# Substitutions in a nanobody directed at a Halorientalis universal stress protein

An aspartate, set on a β-strand just ahead of a run of hydrophobic residues, was the most distinctive feature of this site on the universal stress protein from Halorientalis. The binder was a 114-residue nanobody. All structures and binding effects described here were computed, not measured.

Target sequence: MVFLVPYDGSELSKAALERATDFASDEEIIALTVIPSGRHYAEMKGWTDETVAADDVQSRLEAEVADIAPQATFEVVRTESRPPSAKIAKIIRRKAIAHDASVVFLGSAHAGRRTSPVSSIGPGVVSDESYDVYLARTRN

Starting nanobody: QVQLQESGGGLVQAGGSLRLSCAASGSYFSNANFGWYRQAPGKQREFVAISLKRRVWLAGSVKGRFTISRDNAKNTVYLQMNSLEPEDTAVYYCNVITDEFEYWGQGTQVTVSA

Here is the predicted structure of the unmutated complex.
């Protein structure tokens, strides 16, 4: 069975990934990252130091995922620079169906924050009946 | 605001059974996570069982001995604990996670004597 974990580097998405590793025994963990094009996302995350080249976002997110969940498969979907939250939710739902995911582990926050696109998509992902959703709010 | 009240803990001999209940007062949420966790003295709190909308998950150490169920009409989750062992001795906590908040009960003591 598959656990799908939308991951964007936020504390809530890190909590979701931690919970997936806690619950997994034989399940495959897929950390799914939707990466907008351009530098806007990196600037919102504060990744402006000398070690961040343009398009380094994927490498940083992959390293974070490997640190939290070494067994997880890292998967990327690239999108336009400012995708609406409904599009991100649709991508996540389609990937959950394509992987035959049993549970989507979602970091959840009610407020639509500009710094955490994954957290703003909860209602769109939770409404699908194809899989269960685990809501994660706090880290270990 | 949601309040959680655990009940059903106590002292039992090894091999015995207990049934824990956790009643949630307040709003019902069909997508809420209901769970049981436990903490033995001097140890980290550990996952025991989770009830999602359709599926349940049990920790490997209790699989086949414990069963989780929920009654959505009563907003209550249950933990049936069979074949209890001294290693199951802990404070058991009910947990509910909604899209807005995470709630914990006060805990109920389960003590399994040899």
């Amino acid at each position: 069975m598959v656990f799908l974990v939308p991951y964007d580097g936020s504390e809530l998405s890190k909590a979701a990934l931690e919970r997936a590793t806690d619950f997994a025994s034989d399940e495959e963990i897929i950390a799914l990252t939707v990466i907008p094009s351009g530098r806007h996302y990196a600037e919102m995350k504060g990744w402006t130091d000398e070690t961040v080249a343009a398009d380094d976002v994927q490498s940083r997110l992959e390293a974070e995922v490997a640190d939290i969940a070494p067994q997880a498969t890292f998967e990327v979907v690239r999108t336009e620079s400012r995708p609406p939250s409904a599009k991100i939710a649709k991508i996540i739902r389609r990937k959950a169906i394509a992987h035959d995911a049993s549970v989507v582990f979602l970091g959840s926050a009610h407020a639509g924050r500009r710094t955490s696109p994954v957290s703003s998509i909860g209602p769109g992902v939770v409404s699908d009946e194809s899989y269960d959703v685990y809501l994660a709010r706090t880290r270990n | 605001q949601v309040q959680l009240q655990e009940s059903g803990g106590g002292l039992v001999q090894a091999g015995g059974s207990l049934r824990l209940s956790c009643a949630a007062s307040g709003s019902y949420f069909s997508n809420a996570n209901f769970g049981w966790y436990r903490q033995a003295p001097g140890k980290q709190r550990e996952f025991v069982a989770i009830s999602l909308k359709r599926r349940v998950w049990l920790a490997g150490s209790v699989k086949g001995r414990f069963t989780i169920s929920r009654d959505n009409a009563k907003n209550t989750v249950y933990l049936q604990m069979n074949s209890l062992e001294p290693e199951d001795t802990a404070v058991y906590y009910c947990n509910v996670i909604t899209d807005e908040f995470e709630y914990w009960g006060q805990g109920t003591q389960v003590t399994v004597s040899a």

Numbering is sequential along each chain and follows no antibody scheme. In the starting model, the aspartate, target D132, formed salt bridges with R54 and R55 of the binder's CDR2 loop. Binder F47, I50, L52 and W57 covered a hydrophobic patch comprising target F3, F23, V103 and Y134, while CDR3 lay along target L135, R137 and T138. Each round altered the best nanobody so far, called the reference, and substitutions were carried forward only when they improved on it.

## Round 1: N33→T and L52→I

With N33→T and L52→I in place, the target was predicted to be engaged about as well as by the starting design, which remained the reference. In CDR1, threonine kept the contact with target Y134 but lost those with L135, including a hydrogen bond to its backbone. In CDR2, isoleucine met target V103, D132 and Y134 as leucine had, consistent with their similar size and hydrophobicity.

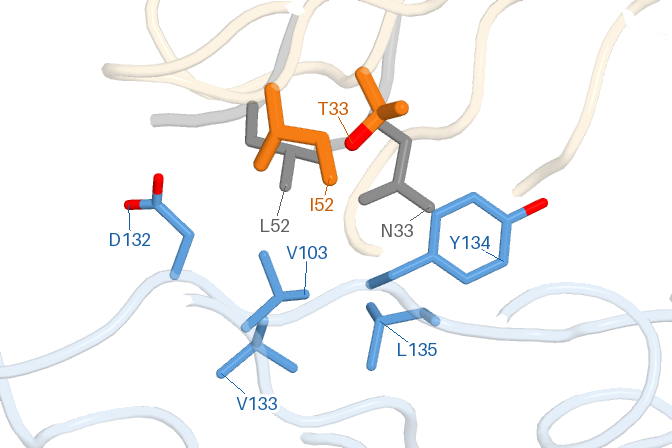
N33→T and L52→I, with old side chains in gray, new ones in orange and target V103, D132, V133, Y134 and L135 in blue. In every panel, a dashed line is a polar contact in that particular model; the text goes by what most predictions agree on, which may be fewer bonds.

## Round 2: N31→T

The binder with N31→T was expected to bind about as avidly as the reference. This CDR1 asparagine only grazed target V126 and L135, and threonine made no lasting contact, suggesting that the position contributed little.

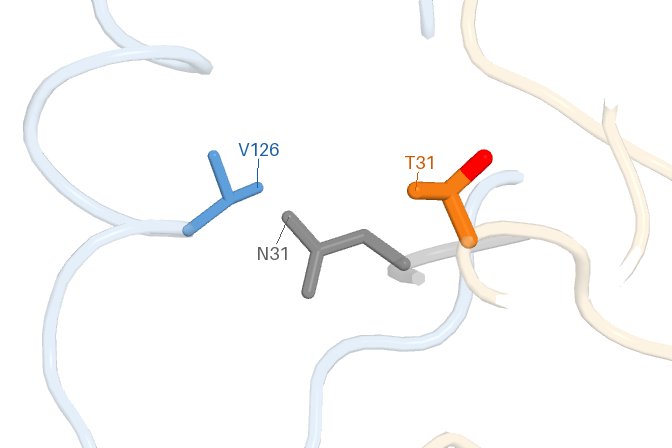
N31→T shown with target V126.

## Round 3: L52→T and T98→I

The variant with L52→T and T98→I was predicted to suffer a large loss of affinity. It could not be placed reliably on the target, so its contacts were unknown. Binder L52 had rested against target V103, D132 and Y134, whereas T98 in CDR3 had been marginal. A smaller, more polar residue at 52 may have left the hydrophobic patch poorly covered, but the two effects were not separated.

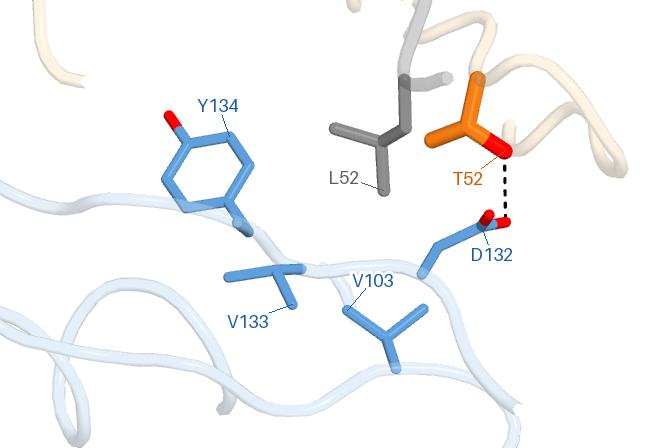
L52→T shown with target V103, D132, V133 and Y134.

## Round 4: E100→Y

With E100→Y in CDR3, modelled binding was about as strong as that of the reference. Tyrosine brushed target H110, A111 and G112, and the backbones of binder residues 99 and 100 no longer hydrogen-bonded to target R137. Binder E102 gave up its bond to target T138 but settled against R137, perhaps offsetting these losses.

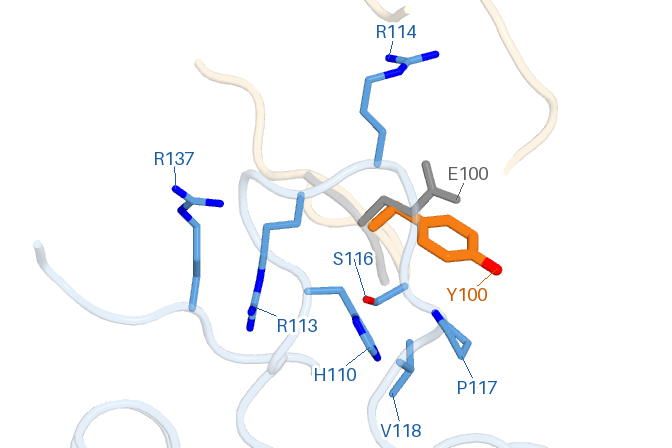
E100→Y shown with target residues including H110, R113 and R137.

## Round 5: N33→I

The binder with N33→I was expected to bind less avidly than the reference. Asparagine had touched target Y134 and L135 and hydrogen-bonded to the latter's backbone, whereas the variant had no dependable binding geometry. Threonine had lost that bond without evident cost in round 1, so isoleucine's greater bulk or lack of polarity seemed the likelier cause.

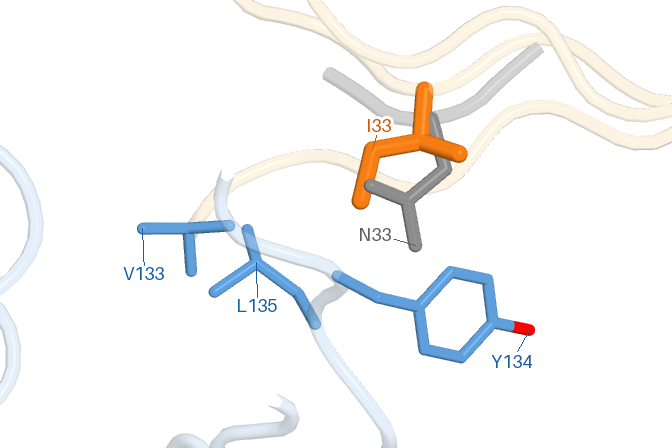
N33→I, with the variant laid onto the reference pose, beside target V133, Y134 and L135.

## Round 6: I50→L

The I50→L variant was predicted to keep roughly the affinity of the reference. Both isomers lay against target F23 and Y134, suggesting that these aromatic rings accepted either aliphatic shape from CDR2. The salt bridge from binder R55 to target D132 disappeared without an apparent penalty.

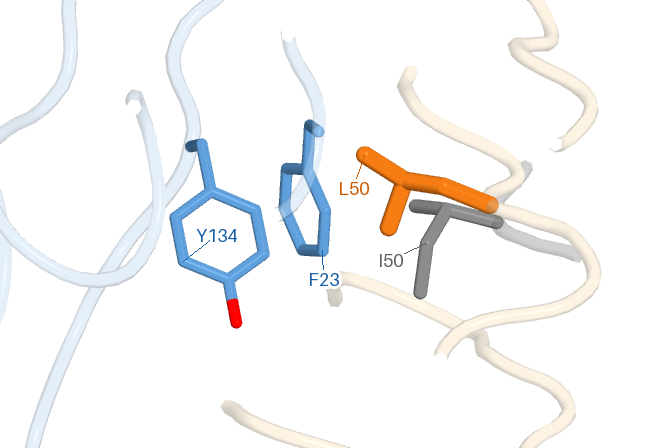
I50→L shown with target F23 and Y134.

## Round 7: L52→F and W57→G

With L52→F and W57→G in CDR2, the target was predicted to be engaged less well than by the reference. No trustworthy arrangement of the complex emerged. Glycine removed the side chain that had covered target M1, F3, E27 and V103, while phenylalanine may have crowded the space beside target V103 and Y134. Either could have been responsible.

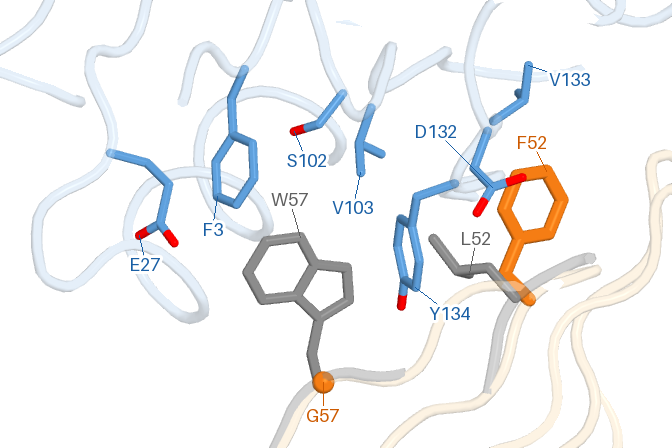
L52→F and W57→G, with the variant laid onto the reference pose, beside target residues including F3, E27, V103 and Y134.

## Round 8: R55→N

The binder with R55→N was expected to bind more avidly and became the new reference. Arginine had contacted target S102 and formed a salt bridge with D132. Asparagine kept the backbone hydrogen bond to target D132 and replaced the salt bridge with a side-chain hydrogen bond. With binder R54 already supplying a positive charge, a short amide may have satisfied the aspartate at less cost in flexibility than a second arginine.

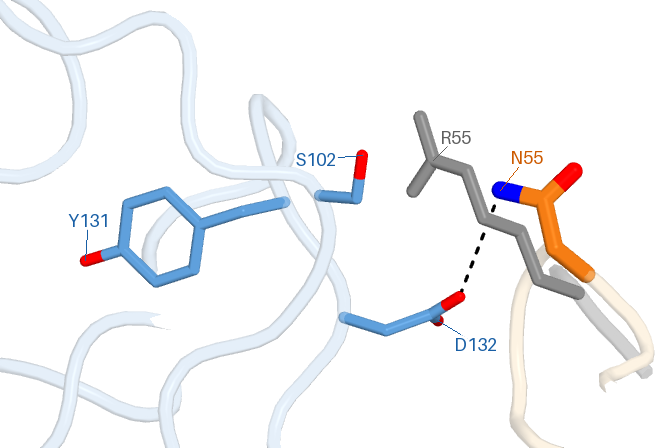
R55→N shown with target S102, Y131 and D132.

## Round 9: W57→F

The W57→F variant was predicted to gain a great deal of affinity and became the reference, with N55 retained. Tryptophan had spread across target M1, F3, E27, S102 and V103. Phenylalanine instead sat among target F3, F23 and V103, an entirely hydrophobic group. The smaller ring, which lacks the indole's polar nitrogen, probably fitted this patch better. Binder R54 also gained a hydrogen bond to the backbone of target Y131.

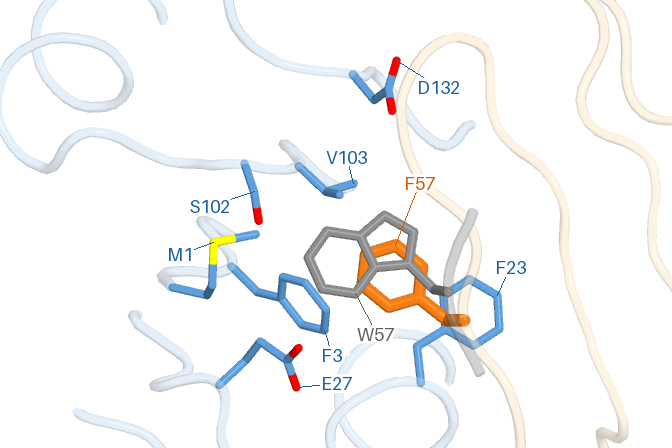
W57→F shown with target residues including M1, F3, F23, E27 and V103.

## Round 10: D99→N and F101→P

With D99→N and F101→P in CDR3, modelled binding was weaker than that of the reference. Residue 99 kept its backbone hydrogen bond to target R137, residue 101 remained peripheral, and binder K63 gained a salt bridge to target D26. The contacts did not explain the decline.

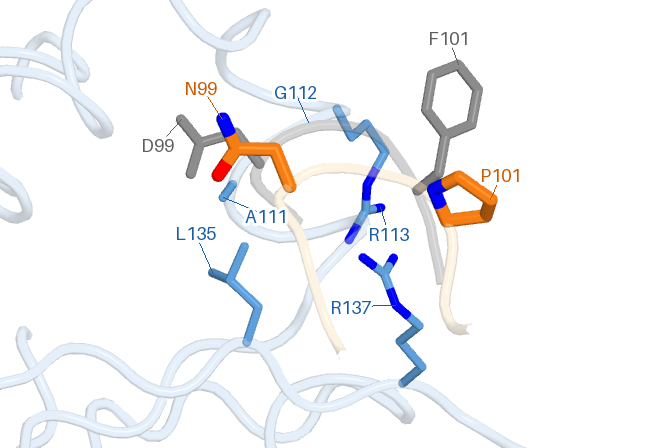
D99→N and F101→P shown with target A111, G112, R113, L135 and R137.

## Round 11: F57→I

The binder with F57→I was expected to bind about as avidly as the reference, so F57 stayed. Isoleucine held target F3 and F23 but not V103, and binder K63 gained salt bridges to target D26 and E27. Position 57 therefore appeared to need a moderately sized hydrophobic group, though not necessarily an aromatic one.

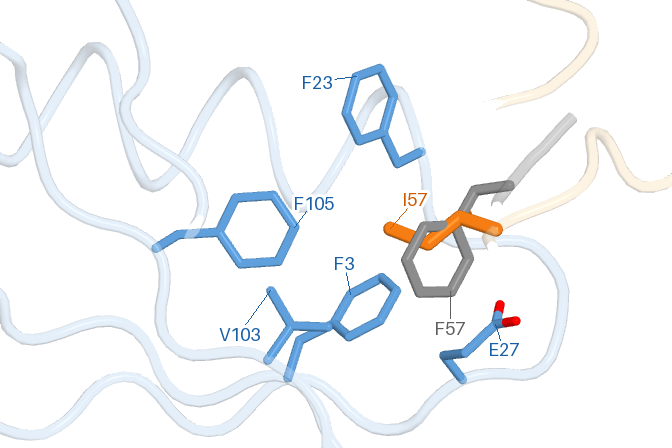
F57→I shown with target F3, F23, E27, V103 and F105.

## Round 12: I97→V

The I97→V variant was predicted to lose affinity. This CDR3 isoleucine had touched target Y134 and R137, whereas valine, shorter by one carbon, met only L135. Losing the reach to those side chains probably outweighed the contacts gained by binder N33 and L52.

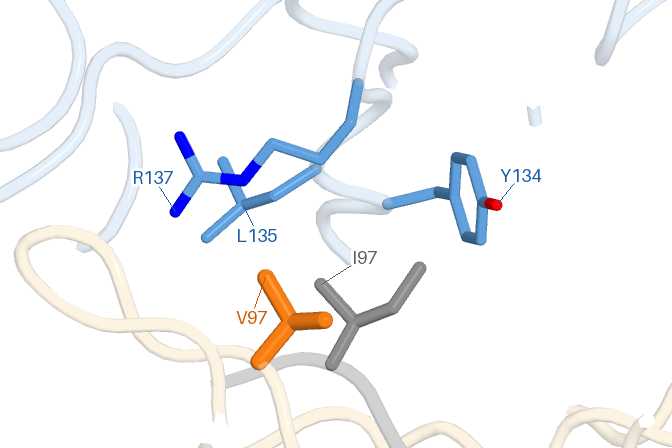
I97→V shown with target Y134, L135 and R137.

## Round 13: D99→Q and E102→D

With D99→Q and E102→D in place, the target was predicted to be engaged less well than by the reference. Glutamine lay against target V126 and L135 but lost the backbone hydrogen bond to R137. The shortened acid at 102 still touched target R137 but no longer bonded to T138. Looser anchoring of CDR3 was a plausible cause, though neither substitution was tested alone.

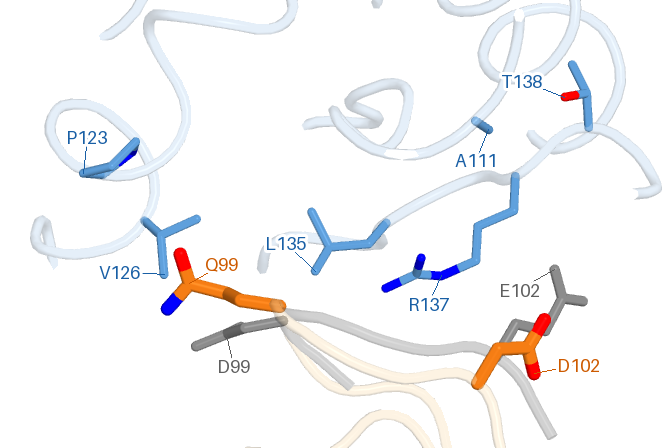
D99→Q and E102→D shown with target residues including V126, L135, R137 and T138.

## Round 14: R54→Y

The binder with R54→Y was expected to bind about as avidly as the reference. Arginine had formed salt bridges with target D128 and D132 and hydrogen bonds to the backbone of E129 and Y131. Tyrosine gave these up, leaned on target Y131 and D132, and preserved the backbone hydrogen bond to D132. A positive charge here thus seemed dispensable.

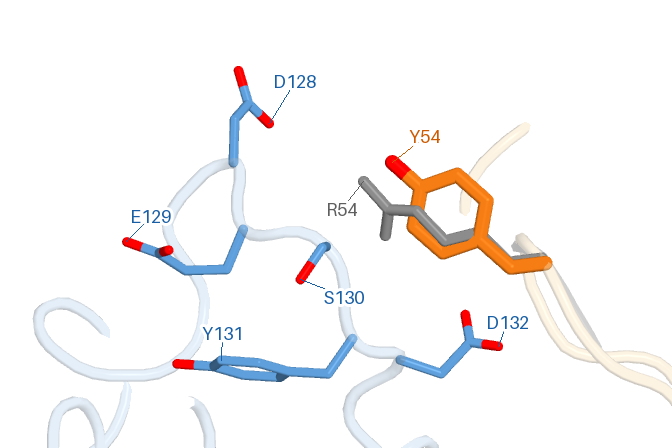
R54→Y shown with target D128, E129, S130, Y131 and D132.

## Round 15: I97→N and F101→A

The variant with I97→N and F101→A was predicted to gain affinity, and both substitutions entered the reference. Where isoleucine had simply rested against target Y134 and R137, asparagine hydrogen-bonded to both and to the backbone of L135. Residue 101 only skimmed target R137 before and after, and binder K63 gained a salt bridge to target D26. An amide can both donate and accept hydrogen bonds, which made N97 a plausible explanation, but its effect was not isolated from that of A101.

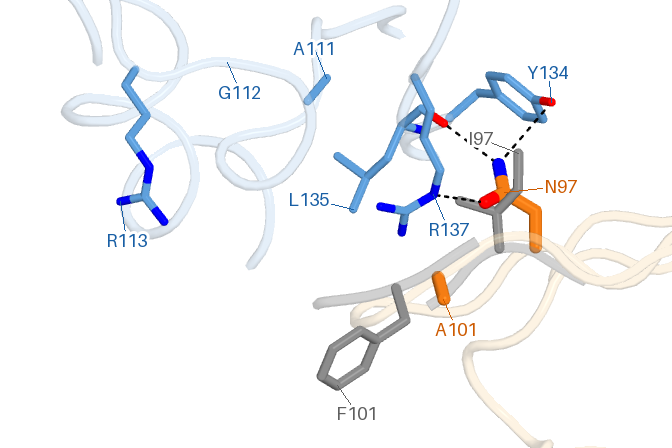
I97→N and F101→A shown with target residues including Y134, L135 and R137.

## Round 16: N55→P and D99→L

With N55→P and D99→L in place, modelled binding was weaker than that of the reference. Proline, which has neither a backbone NH nor a polar side chain, still touched target D132 but lost the hydrogen bonds to it and to S102. Leucine exchanged the backbone bond to target R137 for contacts with G122, P123, V126 and L135, and the nanobody shifted. The lost bonds at 55 may have been costly, although the pairing left this uncertain.

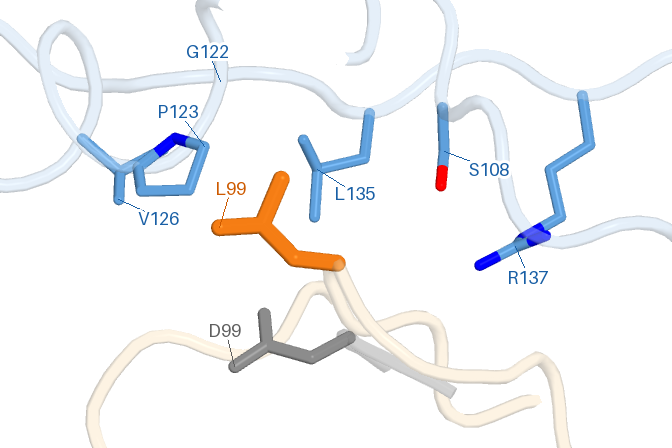
D99→L shown with target residues including G122, P123, V126, L135 and R137.

## Round 17: N31→G and D99→L

The binder with N31→G and D99→L was expected to bind about as avidly as the reference. Glycine made only glancing contact with target V126 and L135. Leucine again left target R137 for the nonpolar surface of G122, P123 and V126, and the nanobody moved, with its N33 bonding to the backbone of target V133 and L135. Tolerance of L99 here pointed to proline as the likelier liability in round 16.

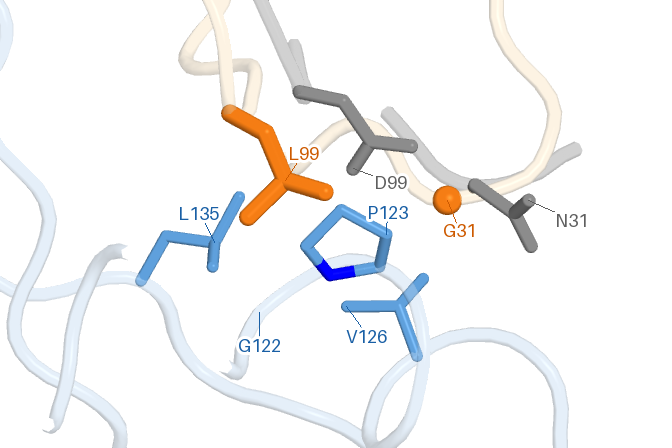
N31→G and D99→L, with the old binder laid onto the new pose, beside target G122, P123, V126 and L135.

## Round 18: D99→Y and E102→P

The variant with D99→Y and E102→P was predicted to keep roughly the affinity of the reference and was not adopted. Tyrosine reached target G122, P123 and V126 while retaining the backbone bond to R137, and proline lay more closely against target R137 than glutamate had. The nanobody shifted, however, and its F47, K53 and N55 lost contacts with target D22, D132 and S102, respectively. Gains and losses may have cancelled.

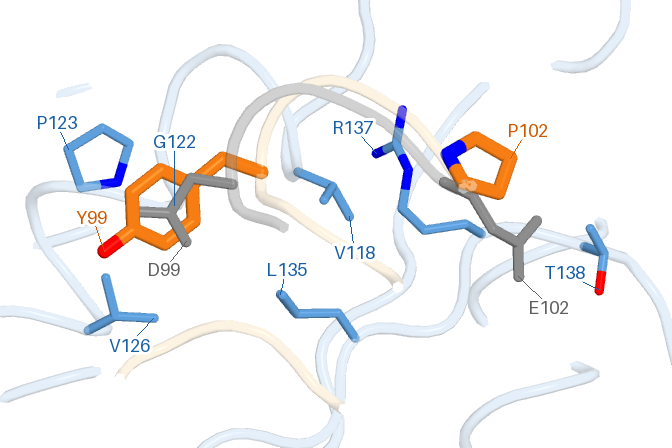
D99→Y and E102→P, with the old binder laid onto the new pose, beside target residues including G122, P123, V126 and R137.

## The final design and the preferences of the site

The best design was that of round 15, carrying R55→N, W57→F, I97→N and F101→A. It was predicted to bind far better than the starting nanobody, and its interface was modelled with confidence.

Final nanobody: QVQLQESGGGLVQAGGSLRLSCAASGSYFSNANFGWYRQAPGKQREFVAISLKRNVFLAGSVKGRFTISRDNAKNTVYLQMNSLEPEDTAVYYCNVNTDEAEYWGQGTQVTVSA

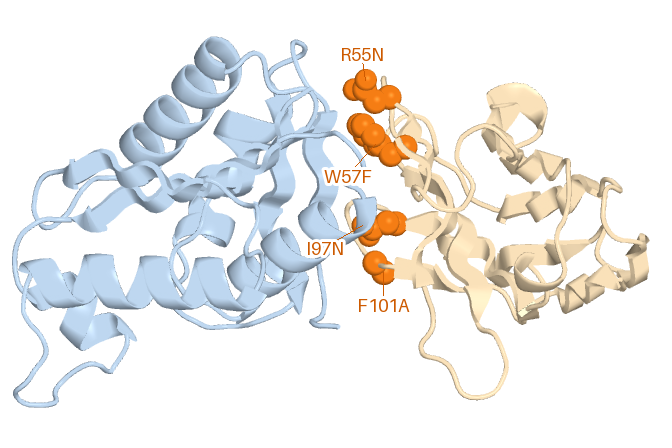
The whole final complex, with the target in pale blue, the binder in pale orange and side chains that differ from the start as orange spheres.

The predictions favored moderately sized hydrophobic side chains over target F3, F23, V103 and Y134. Alongside binder F47, these were isoleucine or leucine at 50 and 52, and phenylalanine or isoleucine in preference to tryptophan at 57. In the final model F57 touched target M1, F3, E27 and V103, so its advantage probably lay in overall fit more than in reaching F23.

Beside this patch, the predictions favored short side chains able to form hydrogen bonds: asparagine at 55 against target D132 and, together with alanine at 101, asparagine at 97 against target Y134, L135 and R137. The binder's backbone also held target D132 through residues 53 to 55 and target R137 through residues 98 and 99. Salt bridges from position 54 appeared optional, and extending residue 99 toward target P123 and V126 brought no net benefit.

The predictions disfavored isoleucine at binder position 33 and valine at 97. With less certainty, because each came paired with another substitution, they also argued against threonine or phenylalanine at 52, glycine at 57, proline at 55 or 101, and a shortened acid at 102.